# A minibinder against a bacterial Smr domain-containing protein

Target, an Smr domain-containing protein from bacteria: MKLKLDLHDIFNKGHEIDKALRGIIDEAVQKKAATVEIIPGKGSGQLKKKVIRFLEQKDIKQLYHRIEKDGDNWGRLFVHFRHDAPTGRRGRGR

Starting binder, 65 residues: QKRTVYDFSDLPYSANDLFSIFERARRNGRSLRRVRRRLRARLPERQRHFVDFIVEIEEEELEQQ

Computed backbone of the complex, before any changes:
């Protein structure tokens, strides 16, 4: 399952961005999404910085195992969540 | 399509630390490419892509100014 959050419409509304980021992460955890696509848009350096700072927070950082970007001039990135990386069968840890 | 893994474990710099380093470099008129090279030299190869990631953001921000 893959979720998408498009931020380029609210790029200058800081508190709404924080709320949206937390909301999509909470949804991804609840629905066990494999990937969240976050779209700050091209030419959005300050928004991209905000997204990176958010993802680096301890409680968020522990939820994913990989971040990928789209090409050299990225306008979006992909956050790959840990609950997709394990086998996830029975959780017995054998 | 090469996938870049960003490893945040045991980094000597947070993202905020790197942003501050580049901000100071800009105030002092230093090239972002030179700063990138210096920072990459300080990091294990597996973590150098994190610097590249930050530099792309910094370059994009400069184009908006």
């Amino acid at each position: 399952m893959k979720l998408k959050l498009d931020l380029h419409d609210i790029f200058n509304k800081g508190h709404e961005i924080d709320k949206a980021l937390r909301g999509i992460i909470d949804e991804a955890v609840q629905k066990k999404a494999a990937t969240v696509e976050i779209i700050p848009g091209k030419g959005s350096g300050q928004l991209k910085k905000k997204v990176i700072r958010f993802l680096e927070q301890k409680d968020i950082k522990q939820l994913y195992h990989r971040i990928e970007k789209d090409g050299d001039n990225w306008g979006r990135l992909f956050v790959h969540f840990r609950h997709d990386a394990p086998t996830g069968r029975r959780g017995r840890g054998r | 399509q090469k996938r870049t893994v960003y490893d945040f474990s045991d980094l000597p710099y947070s993202a905020n630390d790197l942003f501050s380093i580049f901000e100071r470099a800009r105030r002092n008129g230093r090239s972002l490419r030179r700063v990138r090279r210096r920072l990459r030299a300080r990091l294990p190869e597996r973590q150098r892509h994190f610097v590249d990631f930050i530099v792309e953001i910094e370059e994009e921000e400069l184009e908006q100014q």

The site combined a target helix, bearing the basic K48, K49 and R53 around the nonpolar I52, with a strand running from H65 to D70 and a loop carrying W74. The binder's first strand lay along the target strand, while its first and third helices faced the target helix.

All structures and binding outcomes described here were computed, and none was measured. Each mutant was made from the best design so far, called the baseline, and compared with it.

## The aromatic contacts and the W74 loop

According to the prediction, F8Y with F19Y made the binder worse at holding the target. Binder F8, in a loop, had rested against target K61, Y64 and I67, and F19, in the first helix, against target K49 and R53. The mutant could not be placed reliably. An added hydroxyl may have been hard to accommodate at either position, and neither change was kept.

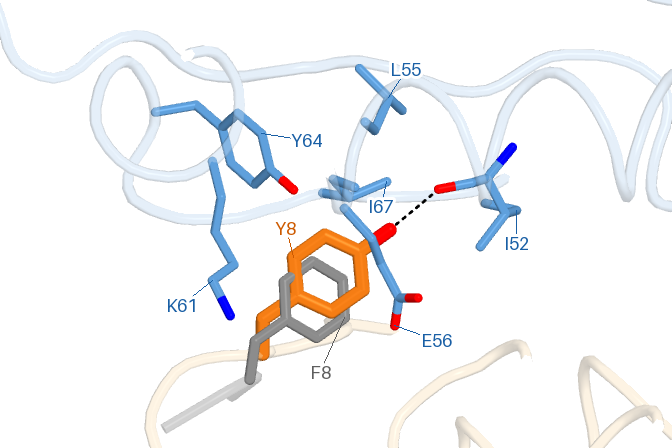
F8Y, with the old side chain in gray, the new one in orange and target residues, including K61, Y64 and I67, in blue. Only one of the repeated predictions is pictured each time, with dashes for its possible hydrogen bonds; some don't hold up in repeat predictions, and the text doesn't count them.

E56R, in the binder's third helix, was predicted to be on par with the baseline. The glutamate had formed a salt bridge with target K69 and a hydrogen bond with W74, but lay near the acidic D72. Arginine instead bonded to the D72 backbone, in what was perhaps an even trade. The baseline stood.

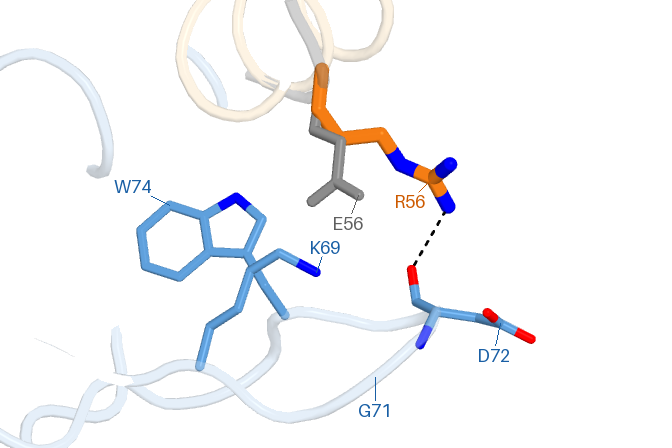
Binder E56R near target K69, D72 and W74.

In the E56P mutant, the modelled bond with the target was about as strong as in the baseline. Proline made no lasting target contact, while binder F50 gained one with target I52. The glutamate's polar contacts thus appeared dispensable, although the change was not adopted.

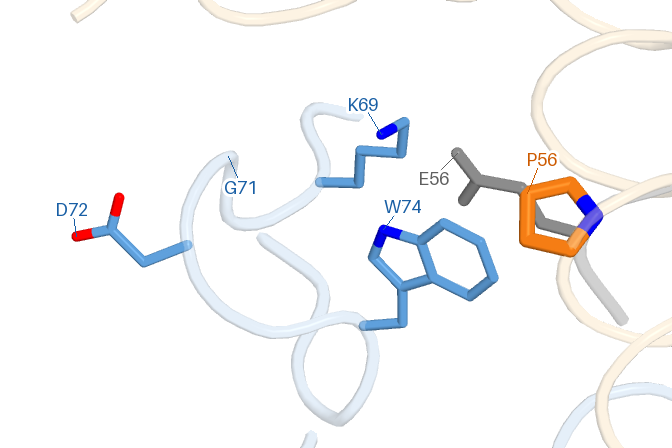
Binder E56P near target K69, D72 and W74.

## The strand edge and the start of the target helix

Y6F with S9D moved predicted binding upward. In the binder's strand, Y6 had leaned on target I67, whereas F6 formed a backbone-to-backbone hydrogen bond with I67 and lay against K69. In the following loop, S9 had grazed target K61, and D9 found no steady partner. Elsewhere, binder K2 gained a backbone bond with target G71, and binder E60 lost its bond to G43. Better strand pairing may explain the gain, though neither change was tested alone. Both entered the baseline.

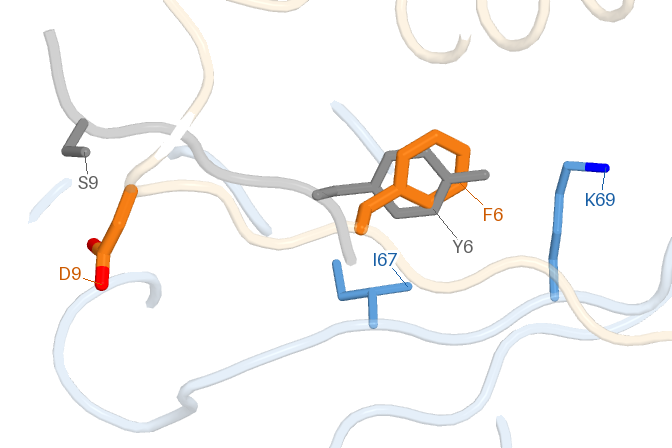
Y6F and S9D, shown with target I67 and K69.

Q64E, near the end of the binder's third helix, was predicted to enhance affinity. The glutamine had hydrogen-bonded to the backbone of target G43; the glutamate touched S44 and bonded to the backbone of Q46. This placed a negative charge at the start of the target helix, where free backbone amides generally welcome a carboxylate. That plausibly accounted for the gain, and the change was carried forward.

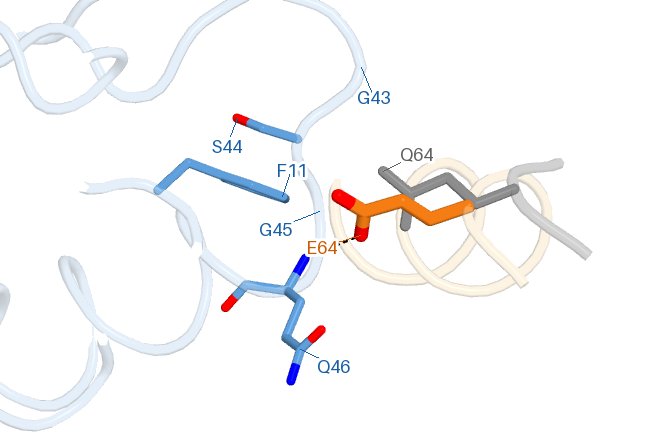
Q64E beside target G43, S44, G45 and Q46.

## The helix face around target I52

Modelling suggested that, with S14D and F19L, the binder lost much of its affinity. Loop residue S14 had only brushed target E56, but F19 lay across target K49, I52 and R53. No dependable arrangement emerged for the mutant, which was dropped. Leucine may have covered this patch less well than a flat ring, although the new aspartate could also have been repelled by target E56.

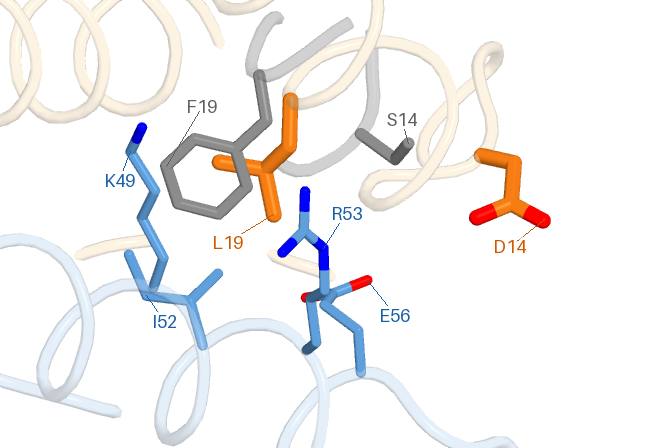
F19L and S14D, shown with target K49, I52, R53 and E56.

The prediction was that F19D with E56N made the binder far worse at holding the target. D19 exchanged the ring's packing for salt bridges with target K49 and R53. Binder E56, by now bonded to the backbone of target N73, became an asparagine that only skimmed that loop, and binder R3 and F8 also lost contacts. Charge pairing apparently could not replace nonpolar cover over I52, though the effect of E56N was not separated. The pair was rejected.

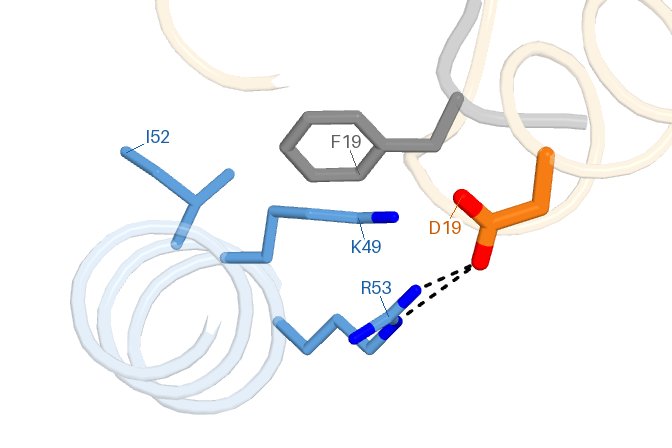
F19D facing target K49, I52 and R53.

D7A with F19K was predicted to give a far poorer binder than the baseline. Strand residue D7 had made only glancing contact with target H65, while the lysine replaced the ring between the positive K49 and R53 of the target. The complex could not be modelled with confidence, so repulsion and lost packing remained inferences. This pair was also discarded. Every mutant lacking F19 had fared worse, but each had carried a second change.

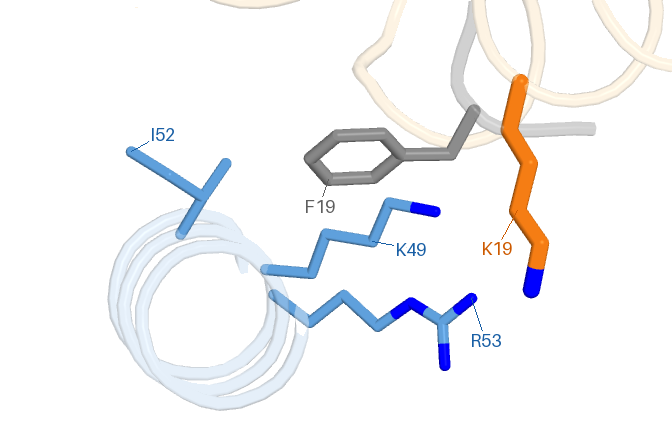
F19K facing target K49, I52 and R53.

## The loop after the binder's strand

In the mutant combining F8M and R26Q, the computed bond with the target was far stronger than in the baseline. M8 gave up the phenylalanine's contacts with target E56 and K61, kept Y64 and I67, and reached H65 and R66, pairing its backbone with that of H65. In the first helix, R26 had stood close to the like-charged target K49, whereas Q26 made no persistent contact. Binder F53 also gained contact with target I67.

A flexible methionine may have let the strand pairing extend, and the neutral glutamine may have relieved repulsion. Their shares could not be separated, and both joined the baseline.

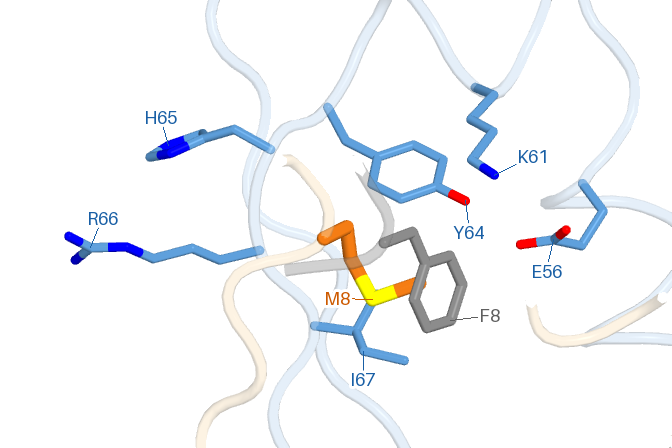
F8M among target K61, Y64, H65, R66 and I67.

## The basic side chains and the strand near target K69

E23D, in the binder's first helix, moved predicted binding in neither direction. Aspartate kept the glutamate's salt bridges with target K49 and R53, suggesting that either length of acid could reach these flexible partners. The baseline retained E23.

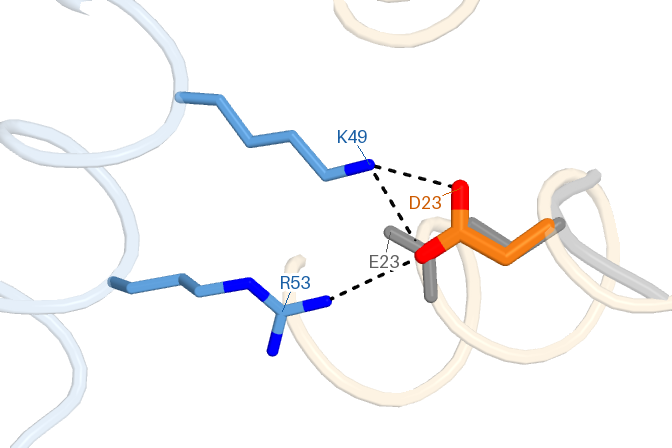
E23D opposite target K49 and R53.

T4I with Q26A was predicted to preserve affinity. In the binder's strand, I4 maintained the backbone bond and packing with target K69 and added a contact with G71. A26, like the glutamine, had no regular partner, so the amide there seemed unnecessary. Neither change was taken up.

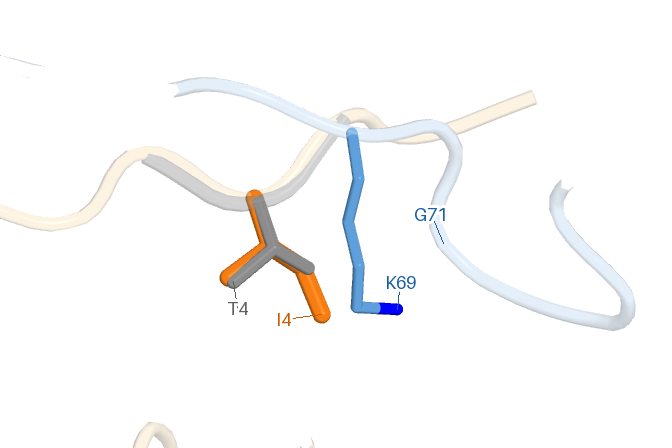
T4I beside target K69 and G71.

Modelling indicated that, upon E60W and E61N in the third helix, the binder lost a great deal of affinity. E60 had formed a salt bridge with target K48, and E61 with K49. W60 instead touched target G43 and N73, while N61 stayed against G45 and Q46 and bonded to the Q46 backbone. Binder E64 lost its own bond to that backbone, and binder R3 lost contacts with target K69 and D70. Removing acids from this basic surface was a likely cause, although tryptophan's bulk may have contributed. The mutant was set aside.

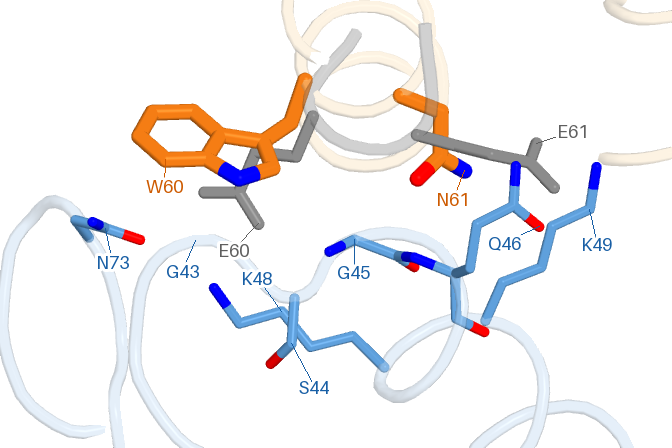
E60W and E61N, shown with target G43, Q46, K48, K49 and N73.

According to the prediction, T4I with S20D made the binder no better or worse at holding the target. I4 held target K69 as threonine had. In the first helix, D20 formed a salt bridge with target R53, where serine had lacked a stable contact. The extra bridge brought no evident benefit, and the baseline stayed.

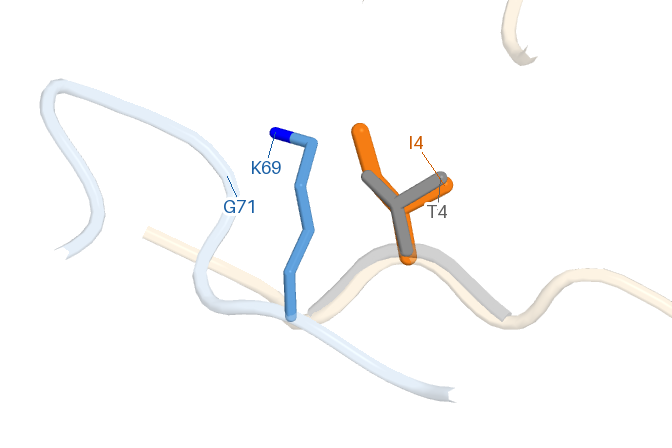
T4I, shown with target K69 and G71.

T4I with E23D was expected to bind on par with the baseline. The backbone bond to target K69 and the bridges to K49 and R53 all persisted, and I4 touched target G71. Combining these tolerated changes revealed no advantage, so they were not kept.

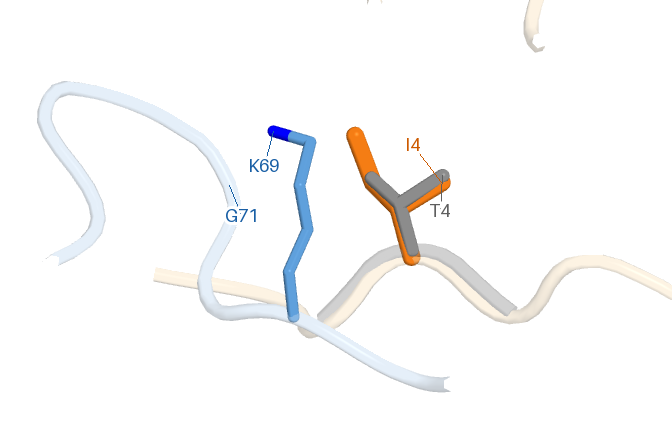
T4I next to target K69 and G71.

With S20D alone, the predicted bond with the target was about as strong as in the baseline. The aspartate again bridged to target R53. Binder E23 already paired with that arginine, which may have left little for another acid to gain. Serine remained.

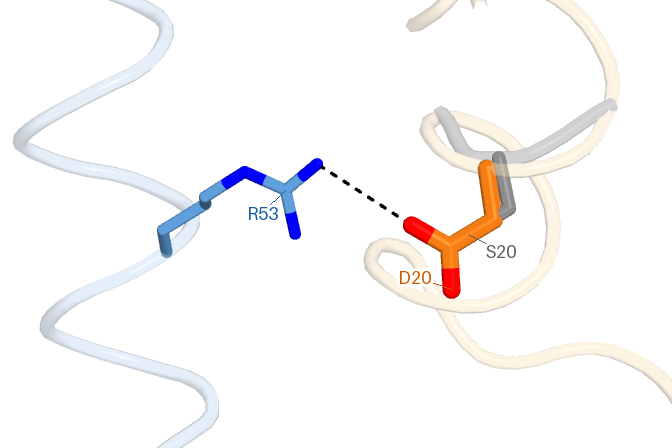
S20D near target R53.

T4Q left predicted binding essentially level. Glutamine added a hydrogen bond to target K69 while preserving the backbone bond and packing. Since threonine, isoleucine and glutamine served alike, this position probably contributed mainly through its backbone. The baseline kept T4.

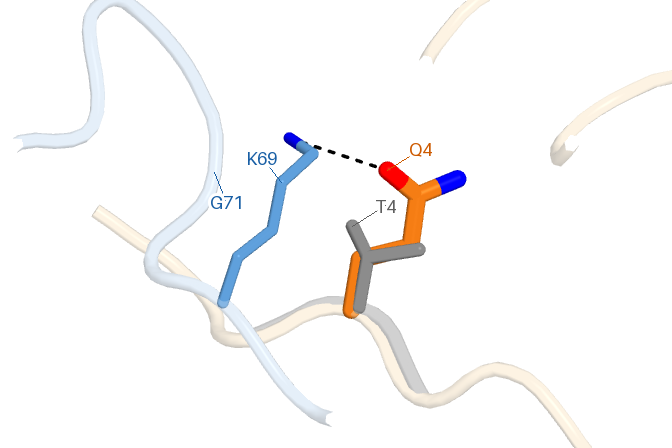
T4Q beside target K69 and G71.

E23D with E63A was computed to be affinity-preserving. D23 once more paired with target K49 and R53, and position 63, in the binder's third helix, did not steadily engage the target as either glutamate or alanine. This acid appeared expendable, and the baseline was unchanged.

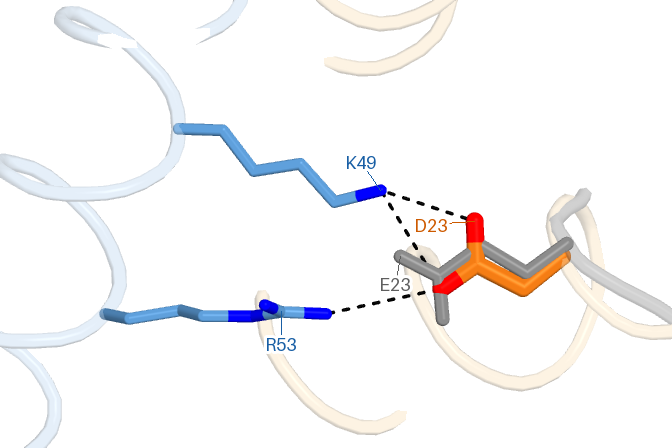
E23D, shown with target K49 and R53.

## Between the target's helix and strand

Modelling suggested that, upon F53I in the third helix, the binder suffered a large loss of affinity. The phenylalanine had nestled among target I52, I67, K69, W74 and L77, of which isoleucine reached only K69. Binder R3, M8 and N16 also lost contacts. As a lone change, this indicated that hydrophobicity was not enough: the pocket probably needed the ring's reach and shape. F53 was retained.

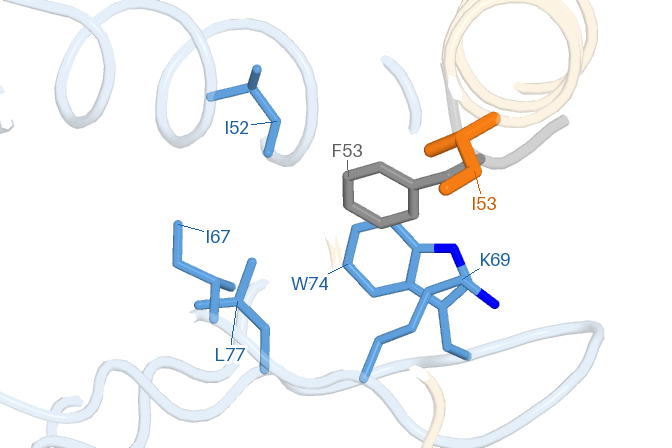
F53I among target I52, I67, K69, W74 and L77.

## The whole interface

The best design carried Y6F, F8M, S9D, R26Q and Q64E. Its interface was modelled with confidence, and it was predicted to bind far better than the starting binder.

Final sequence: QKRTVFDMDDLPYSANDLFSIFERAQRNGRSLRRVRRRLRARLPERQRHFVDFIVEIEEEELEEQ

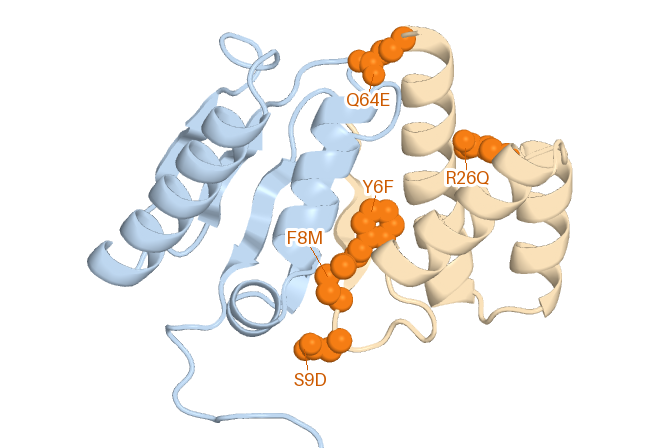
The final complex, with the target in pale blue, the binder in pale orange and the side chains that differ from the start as orange spheres.

The predictions favored phenylalanine at binder position 53, filling the pocket between the target's helix and strand. On the less direct evidence of paired changes, they also favored phenylalanine at 19, over target I52. Along the target strand they favored extended backbone pairing, seen with binder F6 and M8, while the side chain at 4 mattered little.

Around these contacts, the predictions favored glutamate at binder position 64, at the start of the target helix, and glutamates at 60 and 61, tested only together, facing target K48 and K49. Either acid served at 23, and either neutral residue tried served at 26. An extra acid at 20 added nothing evident. The choices they counted against were replacing the rings at 19 or 53, removing the acids at 60 and 61 together and, more tentatively, placing positive charge beside target K49.